The target is a YceI family protein from Micrococcaceae.

Target sequence: MTQLDPAYAGTWRFDPGHTRIGFNARHAMVTKVRGAFNEVEGTVHIDAEDMGKCSVEMTVKVASVDTRNADRDQHLRTNDFFDAPKYPNIVFRSTRIDQVDENSFIVNGELTIKETTREIAVPLEFTGVETDPFGNLRAGFEGSRRIDRREYGVSWNKALDSGGVLVSERVLLEFEISAIKDAKGGAGAA

Starting binder, a nanobody, with each chain numbered sequentially from its first residue: QVQLQESGGGLVQAGGSLRLSCAASGIIDEDTIWAWYRQTPGKQRERIAIITITGRINYVDSVKGRFTISRDDAKNTMYLQMNSLIPEDTAVYYCNLFQFNDRSVERFWGRGTQVTVSS

Folding the sequences together gives this model.
């Protein structure tokens, strides 16, 4: 008998200050390019009795891409890659969440990058729940999953010279999520 | 189609060690999660160790410090080194693999191997 604690039922929101939505690309010469999207928002709905009513939605701002290299970040924002002015958001919306162990979930959903929406299964491990020093009920999740960026139209990969460095077409998505449970709405400003 | 085969189980005295292996056959995708589970009679199956897609490793408290999970990608084989065994470790040990592809996830189980720890 697997049950979620009823105290966790309700709406949870990603804490953007403690959430990392990142990516990791490989180059054939073992050089890695790592980055993240610094502006993220997300919502988790938990139903303690029916996992089929649970949901996750997430949006990141493409312009917030940060690989610690300003020239690369600007190139990523162009229509060679994300085309951030035309497609400012990357969006994920869950379609099914399966609990496969006490602390393990597979979140199936639709990932939209640019004009392409595709289904993806994302494994997440629940890392714990605590009341933080500010009185918020806070939960942690971690996970990762590779995608092929070409399937989303993010396909620039020409080397200008034979020794040039290419970002891999298979990209590891990395998720470190900190979520805070909503207080009840309508209580007024505190 | 992936098939998993455990080996290395058997009878061992308390305080002893065993090394379990789980060999996978078939095509293994890039994104996998490997885990060891165990089940004692009359109880639910328990995950005791996991290697995530990024290679992070977690253990349940009851085996932490005594068991070590590892994998050898060249051989498509996962291992469980079990030290300082106690009678409470007696169980059938199962290999578990999640494999992620474009639109689905597949979960595979081995047939299990018996570990018996005598006092």
């Amino acid at each position: 008998m697997t049950q979620l604690d009823p105290a966790y039922a309700g709406t949870w929101r990603f804490d953007p200050g403690h959430t990392r939505i990142g990516f990791n690309a490989r180059h054939a010469m073992v050089t890695k390019v790592r980055g993240a999207f610094n502006e993220v928002e997300g919502t988790v709905h938990i139903d303690a009795e029916d996992m089929g009513k649970c949901s996750v939605e997430m949006t990141v701002k493409v312009a917030s891409v940060d690989t610690r290299n300003a020239d690369r970040d600007q190139h990523l924002r162009t229509n060679d890659f994300f085309d951030a002015p035309k497609y400012p958001n990357i969006v994920f919306r869950s379609t099914r969440i399966d609990q496969v162990d006490e602390n393990s979930f597979i979140v199936n959903g639709e990932l939209t990058i640019k004009e392409t929406t595709r289904e993806i299964a994302v494994p997440l491990e629940f890392t714990g729940v605590e009341t933080d020093p500010f009185g918020n009920l806070r939960a942690g999740f971690e996970g990762s999953r590779r995608i092929d960026r070409r399937e989303y139209g993010v396909s620039w990969n020409k080397a200008l010279d034979s020794g040039g460095v290419l970002v891999s077409e298979r990209v590891l998505l990395e998720f470190e999520i900190s979520a805070i449970k909503d207080a009840k709405g309508g209580a007024g400003a505190a | 189609q992936v098939q998993l085969q455990e080996s290395g189980g058997g009878l061992v005295q308390a305080g002893g060690s065993l090394r379990l292996s789980c060999a996978a056959s078939g095509i293994i995708d890039e994104d996998t999660i490997w885990a060891w589970y165990r089940q004692t009679p009359g109880k639910q199956r328990e995950r005791i160790a996991i290697i995530t897609i990024t290679g992070r490793i977690n253990y349940v408290d009851s085996v932490k410090g005594r068991f070590t999970i590892s994998r050898d990608d060249a051989k498509n084989t996962m291992y469980l080194q079990m030290n300082s065994l106690i009678p409470e470790d007696t169980a059938v040990y199962y290999c578990n693999l999640f494999q992620f592809n474009d639109r689905s996830v597949e979960r595979f189980w081995g047939r299990g191997t018996q570990v018996t720890v005598s006092s």

Every structure here is computed, and every change in binding is a model's forecast, not something seen in an experiment.

Phe98 sits in the binder's CDR3 loop, where its ring rests against Val100 and Ile106 of the target. What is the impact of Phe98Leu on the binding strength of this binder?

Predicted binding strength decreases, and by a large margin, so the starting binder remains the working design. Leu98 still touches the target's Ile106 but no longer reaches Val100. The binder's Tyr37 picks up a hydrogen bond to the target's Asp101, which does not make up for the change. A likely reason is that leucine is smaller than phenylalanine and has no aromatic ring, so it covers less of this greasy patch.

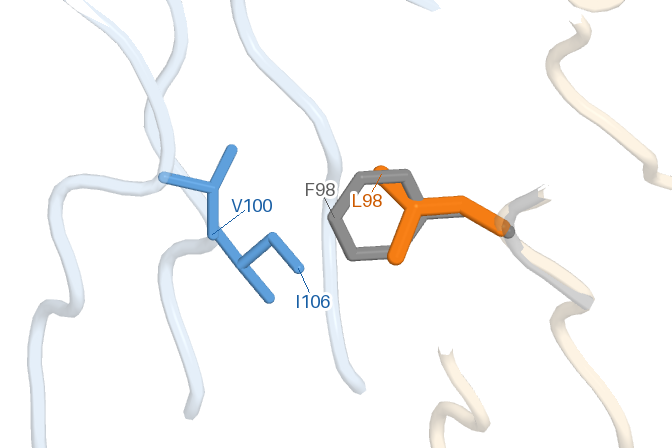
Phe98Leu in close-up, with the old side chain in gray, the new one in orange and the target's Val100 and Ile106 in blue. Dashes in these pictures mark polar contacts in a single prediction; the text goes by what most predictions agree on, which may be fewer bonds.

Ile53, in the binder's CDR2, lies against the target's Pro123. Would the Ile53Leu candidate bind the target better or worse than the working design?

Much worse, according to the prediction, and the working design is unchanged. The model cannot place Leu53 with any confidence, so there are no new contacts to read. Leucine is as hydrophobic as isoleucine and the same size, so the difference probably lies in the shape of the side chain: greasiness alone does not seem to be enough here.

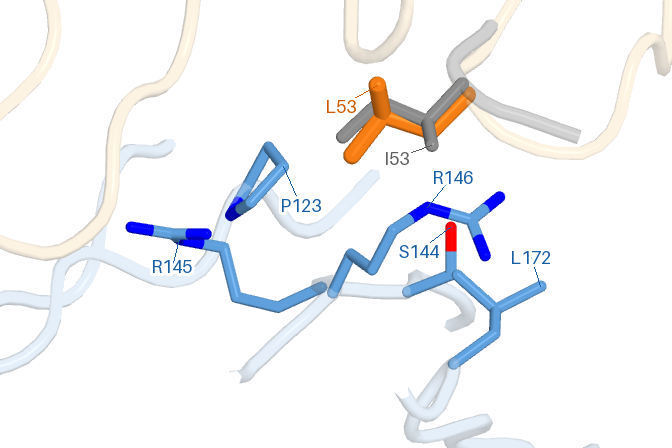
Ile53Leu, shown with the target's Pro123, Ser144, Arg145, Arg146 and Leu172.

Arg56, also in CDR2, forms salt bridges with two acidic residues of the target, Glu142 and Glu176. Should Arg56Lys be considered a gain-of-binding mutation?

No; predicted binding is about the same, and the mutation is not carried forward. Lys56 makes only light contact with the target's Glu142, while the binder's Tyr37 gains a hydrogen bond to Asp101 of the target. Lysine keeps the positive charge, which may be why this acidic corner tolerates the swap.

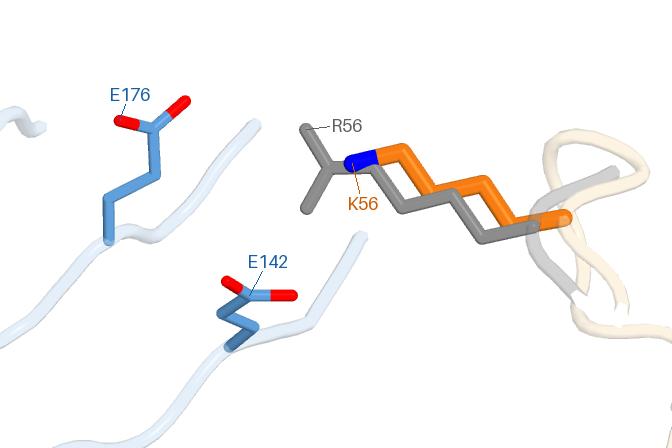
Arg56Lys beside the target's Glu142 and Glu176.

Glu30, in CDR1, rests on the target's Arg146 and forms salt bridges with Arg146 and Arg170. Ile53 still lies against Pro123. How does Glu30Trp + Ile53Leu look for binding?

Poor: the model expects binding to deteriorate severely, and the working design stays in place. Neither Trp30 nor Leu53 receives a trustworthy position. Tryptophan cannot supply the negative charge that Glu30 offers two arginines, which may hurt. But Ile53Leu is already predicted to be very costly alone, so this pair says little about Trp30 itself.

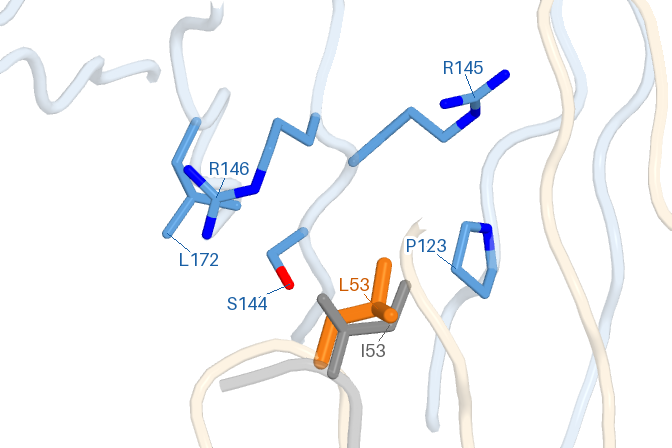
The Ile53Leu part of the pair, with the target's Pro123, Ser144, Arg145, Arg146 and Leu172.

Ile53 can also be exchanged for something polar. In the next candidate this is joined by a mutation at Asn101 in CDR3, whose backbone hydrogen-bonds to the target's Arg145. How does Ile53Asn + Asn101Asp alter the way the binder recognises the target?

Recognition is predicted to worsen greatly, and neither mutation is kept. Asn53 does find partners, hydrogen-bonding to both the side chain and the backbone of the target's Ser144, and Asp101 keeps the backbone bond to Arg145. The binder's Asp29 also gains a salt bridge with Arg170. Elsewhere, though, the binder's Tyr37 no longer rests on the target's Asp101, Arg47 loses its salt bridge with Glu125, and Arg107 loses its hydrogen bond to the backbone of Val100. One plausible factor is the loss of a hydrophobic side chain beside Pro123, though the two mutations cannot be separated.

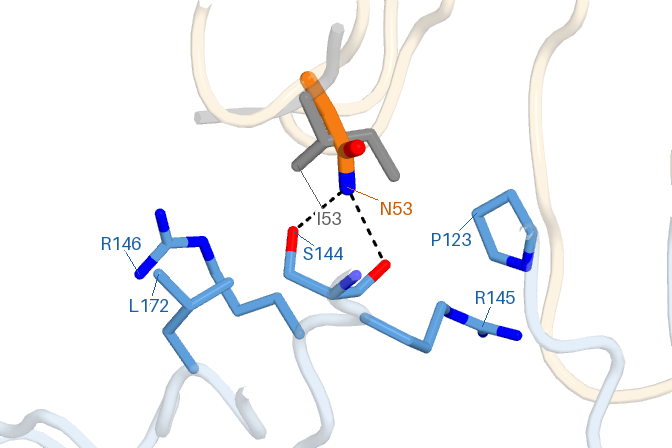
Ile53Asn near the target's Pro123, Ser144, Arg145, Arg146 and Leu172.

Ile33, in CDR1, is another hydrophobic residue resting on the target's Pro123. Should Ile33Ala be prioritized when choosing which binders to make?

No, deprioritize it; predicted binding falls steeply, and Ile33 stays. The model gives no reliable placement for Ala33. Alanine is much smaller than isoleucine, so it probably leaves the surface around Pro123 poorly covered.

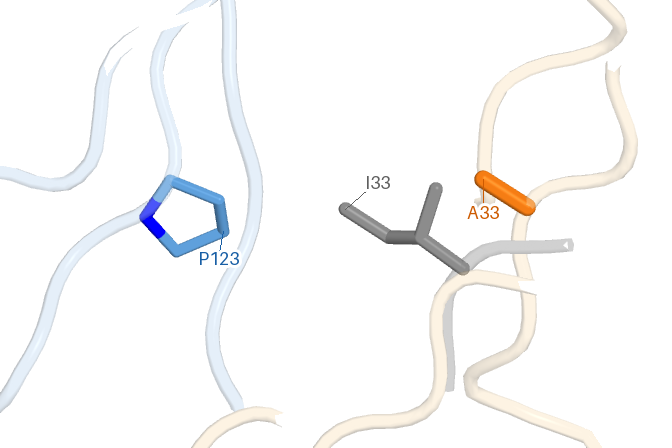
Ile33Ala and the target's Pro123.

The same position can be made larger instead, this time together with a change at Glu30, the partner of the target's Arg146 and Arg170. What is the impact of Glu30Pro + Ile33Tyr on binding strength?

Predicted binding strength decreases sharply, and the working design is retained. Neither Pro30 nor Tyr33 settles into a position the model trusts. Proline carries no charge to offer the two arginines, and tyrosine is bulkier and more polar than isoleucine. Either could contribute, and the pair does not show which matters more.

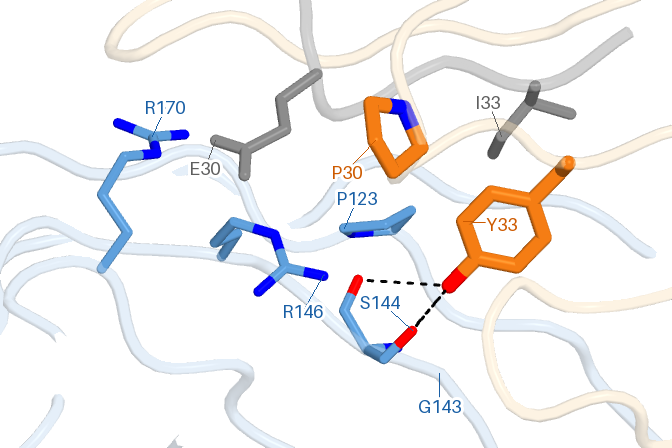
Glu30Pro and Ile33Tyr, with the target's Pro123, Gly143, Ser144, Arg146 and Arg170.

Phe100, in CDR3, spreads over Ile106, Ala121, Pro123 and Arg145 of the target. Nearby Arg103 has no lasting contact with it. Would the Phe100Leu + Arg103Ile candidate bind better or worse than the working design?

Far worse, the model predicts, so both original residues remain. Leu100 and Ile103 are both left without a dependable position. Because Phe100 touches so much of the target and Arg103 so little, the loss of the large aromatic ring is the likelier problem, but that is an inference from a joint change.

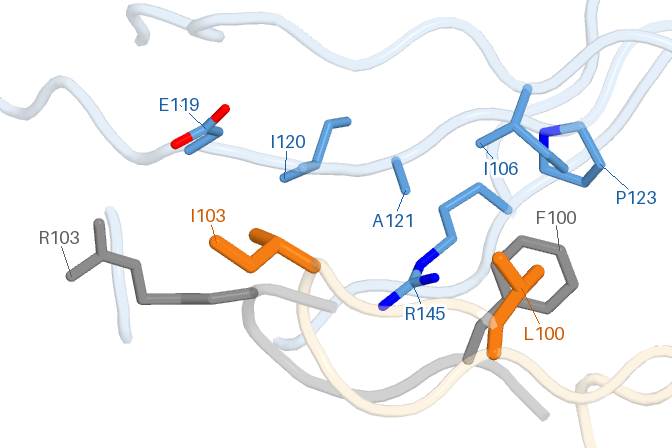
Phe100Leu and Arg103Ile, with the target's Ile106, Glu119, Ile120, Ala121, Pro123 and Arg145.

Asn101 touches the target through its backbone, which hydrogen-bonds to Arg145. Should Asn101Gln, made alone, be considered a gain-of-binding mutation?

No, it is predicted to lose binding, plainly though not drastically, and Asn101 stays. Gln101 keeps the backbone bond to the target's Arg145. The binder's Asp31 gains a salt bridge with Arg170 but gives up its hydrogen bond to the backbone of Arg146, and Tyr37 gains a hydrogen bond to Asp101 of the target. These mixed changes do not clearly explain the loss; glutamine's longer side chain may simply suit the loop less well.

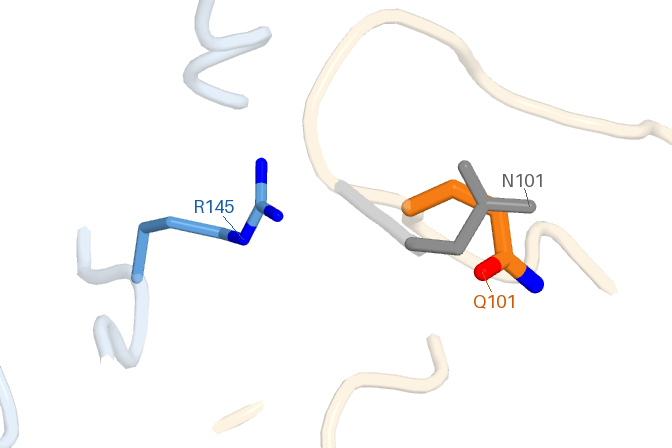
Asn101Gln beside the target's Arg145.

Asp31, in CDR1, forms salt bridges with the target's Arg145 and Arg146, rests against Arg146 and hydrogen-bonds to its backbone. Ile53 keeps its place on Pro123. How does Asp31Trp + Ile53Leu look for binding?

Poor; binding is predicted to deteriorate by a wide margin, and the working design does not change. Trp31 and Leu53 both lack a believable placement. Swapping an acid for a large neutral ring beside two arginines is unlikely to help, yet Ile53Leu alone already carries a heavy predicted penalty, so the share due to Trp31 stays unknown.

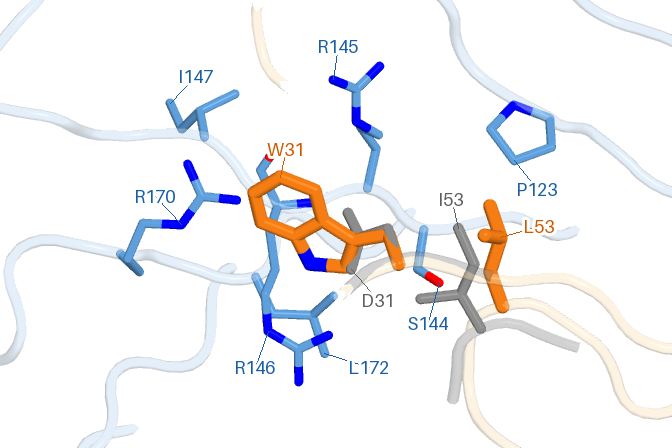
Asp31Trp and Ile53Leu, laid onto the earlier design's pose, with the target's Pro123, Ser144, Arg145, Arg146, Ile147, Arg170 and Leu172.

Glu30 and Asp31 together hold the target's Arg145, Arg146 and Arg170. How does Glu30Asp + Asp31Gly alter the way the binder recognises the target?

Recognition worsens greatly in the model, and both acids are kept. Neither Asp30 nor Gly31 is confidently positioned. Asp30 retains a negative charge on a shorter side chain, whereas Gly31 has no side chain at all, so the pair offers the arginines less to hold. Which mutation does more of the damage cannot be told.

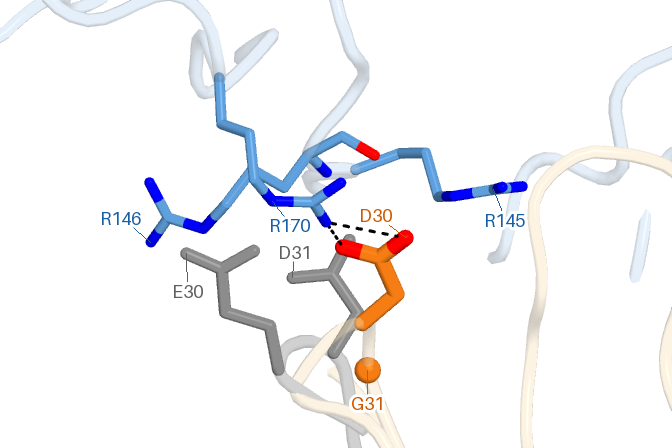
Glu30Asp and Asp31Gly facing the target's Arg145, Arg146 and Arg170.

Thr54, in CDR2, lies against the target's Leu172, while Arg103 in CDR3 still has no lasting partner. Should Thr54Asn + Arg103Pro be prioritized when choosing which binders to make?

Yes, prioritize it; predicted binding rises by a large margin, and both mutations enter the working design. Asn54 rests on the target's Ser144 and hydrogen-bonds to it through its backbone. Pro103 lies against Glu119, and its backbone hydrogen-bonds to Asn108. The binder's Ile53 now also meets Arg145, Asp31 adds a salt bridge with Arg170, and Tyr37 hydrogen-bonds to Asp101 of the target. Asn101 loses its backbone bond to Arg145. Asp102, previously close to the target's Glu151, moves out of that unfavorable pairing of negative charges, which may help. Credit belongs to the pair, as neither mutation is tested alone.

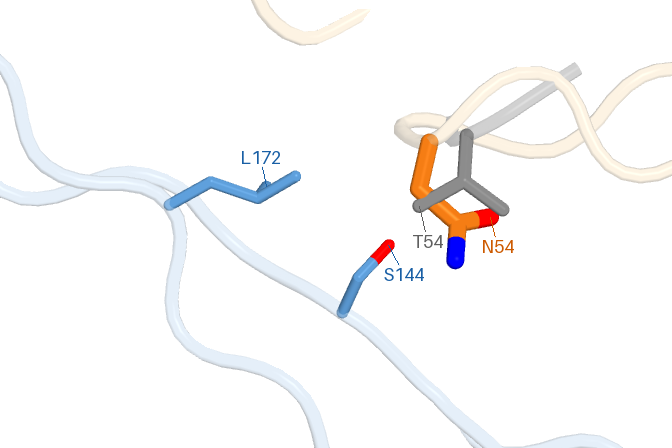
Thr54Asn with the target's Ser144 and Leu172.

Ile50, in CDR2, makes only slight contact with the target's Glu125. What is the impact of Ile50Gly on binding strength?

Predicted binding strength decreases, a plain loss, and Ile50 is kept. Gly50 has no steady contact with the target. Glu30 gains a backbone hydrogen bond to Arg146, while Pro103 loses its backbone bond to Asn108. So little direct contact disappears at position 50 that the contacts explain the result only weakly; removing an entire hydrophobic side chain may matter in itself.

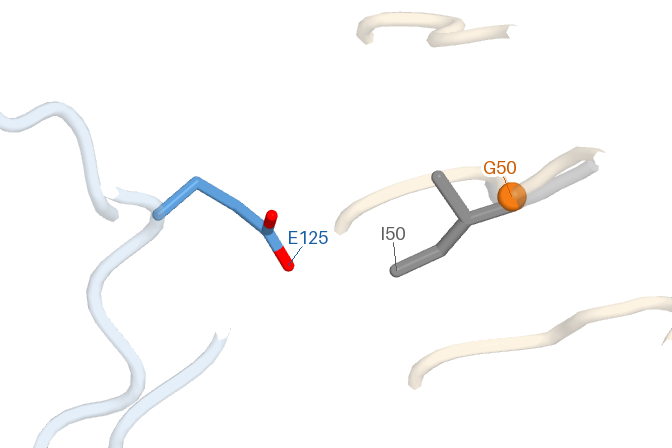
Ile50Gly near the target's Glu125.

Ile33 still rests on Pro123, and Asn54 now sits on Ser144 with its backbone hydrogen bond. Would the Ile33Val + Asn54Lys candidate bind better or worse than the working design?

Much worse, by the model's estimate, so neither mutation is adopted. Both Val33 and Lys54 are left without a clear position. Valine is slightly smaller than isoleucine, and lysine is longer than asparagine and positively charged. Either may disturb the fit, but nothing here separates them.

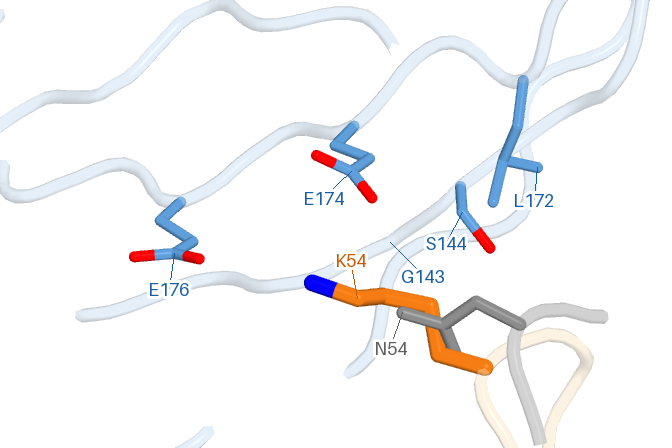
Asn54Lys with the target's Gly143, Ser144, Leu172, Glu174 and Glu176.

Glu30 keeps its salt bridges with the target's Arg146 and Arg170, and Phe100 still covers Ile106, Ala121, Pro123 and Arg145. Should Glu30Gly + Phe100Leu be considered a gain-of-binding candidate?

No, it is predicted to lose binding heavily, and the working design stands. Gly30 has no steady hold on the target. Leu100 still meets Ala121, Pro123 and Arg145, and gains a backbone hydrogen bond to Arg145, but it misses Ile106. Arg56 now rests on Glu142, while Pro103 loses its backbone bond to Asn108. The lost negative charge at 30 and the smaller, non-aromatic side chain at 100 are both reasonable suspects.

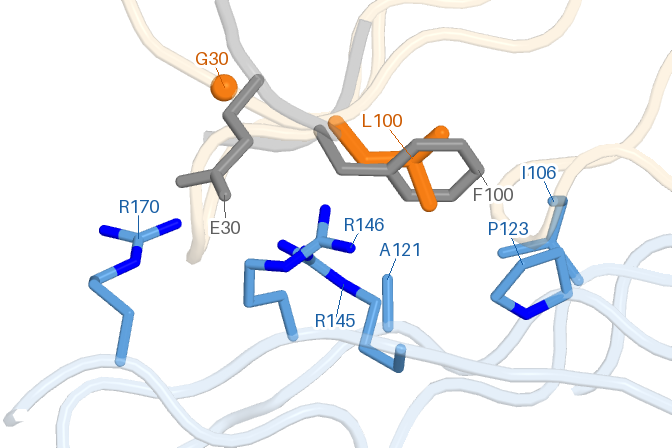
Glu30Gly and Phe100Leu, with the target's Ile106, Ala121, Pro123, Arg145, Arg146 and Arg170.

Asp102, in CDR3, now lies against the target's Ile120, hydrogen-bonds to the backbone of Ala121 and forms a salt bridge with Arg145. How does Asp102Gly look for binding?

Promising: binding is predicted to improve, a plain gain, and Gly102 joins the working design. Gly102 meets Arg145 only through a backbone hydrogen bond. The binder's Asp29 gains a salt bridge with Arg170 as Asp31 gives up its own with that residue, and Ile53 now also touches Ser144. On paper the mutation removes more at position 102 than it adds, so the contacts do not account for the gain.

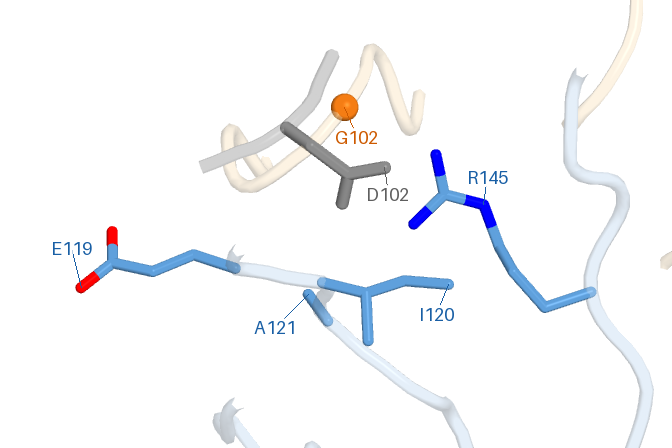
Asp102Gly with the target's Glu119, Ile120, Ala121 and Arg145.

Gly102 holds Arg145 through its backbone, and Pro103 rests on Glu119. How does Gly102Ser + Pro103Arg, which restores the starting residue at 103, alter the way the binder recognises the target?

Recognition worsens in the prediction, clearly but not drastically, and Gly102 and Pro103 remain. Ser102 only grazes Glu119 and Arg145, and Arg103 finds no steady partner despite the acidic Glu119 nearby. Asn101 regains its backbone bond to Arg145, while Asp29 loses its salt bridge with Arg170. The weaker contacts at both positions fit the loss, but do not divide it between them.

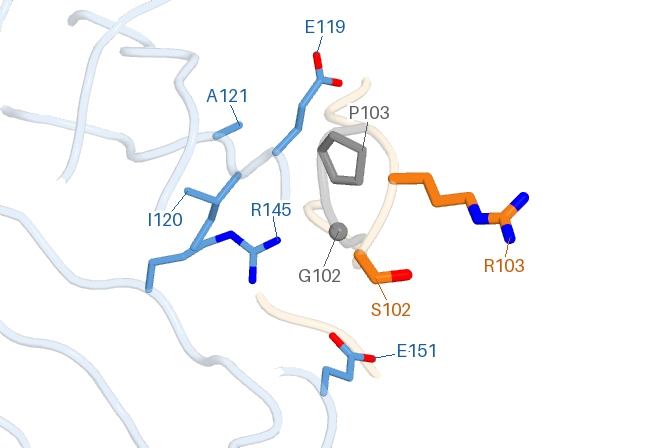
Gly102Ser and Pro103Arg, with the target's Glu119, Ile120, Ala121, Arg145 and Glu151.

Asp31 has salt bridges with the target's Arg145 and Arg146, rests on Arg146 and hydrogen-bonds to its backbone. Should Asp31Asn be prioritized when choosing which binders to make?

There is no particular reason to; predicted binding is about the same, and Asp31 is kept. Asn31 loses the salt bridges along with the charge, but it rests on both arginines and keeps the hydrogen bond to the backbone of Arg146. Asn54 also touches Leu172, and Phe98 touches Ile106. Asparagine is close to aspartate in size and still polar, which probably lets it stand in.

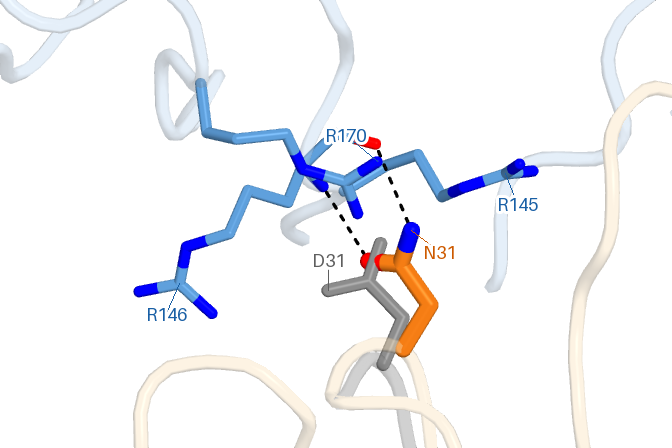
Asp31Asn beside the target's Arg145, Arg146 and Arg170.

The best design overall is therefore the starting binder with Thr54Asn + Arg103Pro + Asp102Gly, predicted to bind far better than the start: QVQLQESGGGLVQAGGSLRLSCAASGIIDEDTIWAWYRQTPGKQRERIAIITINGRINYVDSVKGRFTISRDDAKNTMYLQMNSLIPEDTAVYYCNLFQFNGPSVERFWGRGTQVTVSS

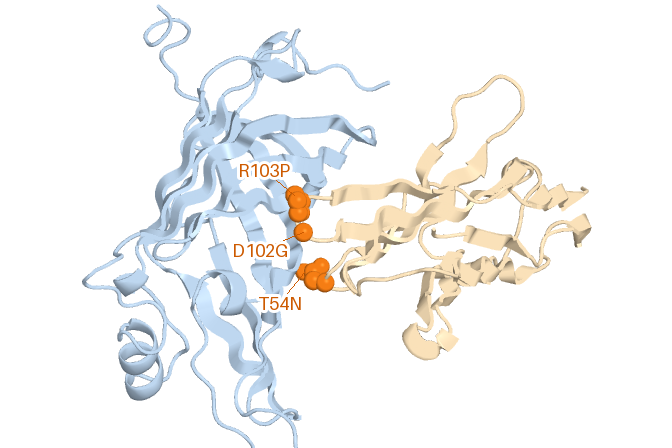
The whole final complex, with the target in pale blue, the binder in pale orange and the side chains that differ from the start as orange spheres.

What does this target want from a binder? The predictions favor a hydrophobic core facing the target's Val100, Ile106, Ala121 and Pro123, built from Ile33, Ile53, Phe98 and Phe100. These positions look demanding. Ile33Ala, Ile53Leu and Phe98Leu are each predicted to be very costly alone, and Phe100Leu appears only in pairs that do badly. Hydrophobic character is needed but not sufficient, so even modest trimming or reshaping is best avoided.

Around this core, the target's Arg145, Arg146 and Arg170 favor acidic or polar partners in CDR1. Every candidate that replaces Glu30 fares very poorly, though always with a second mutation, so keeping it is prudent rather than proven. At 31, asparagine does about as well as aspartate, which suggests that a compact polar side chain matters more than the charge; glycine and tryptophan appear there only in failing pairs. At 56, facing Glu142, arginine and lysine serve about equally, so a positive charge seems suitable.

In CDR2, the predictions favor asparagine at 54 when combined with proline at 103, and they advise against stripping Ile50 down to glycine. In CDR3, they favor Asn101 over glutamine and glycine over aspartate at 102, even though that aspartate had a salt bridge. Adding contacts is thus no guarantee of a better prediction. Returning arginine to 103 alongside serine at 102 is unfavorable, but how much each contributes remains open.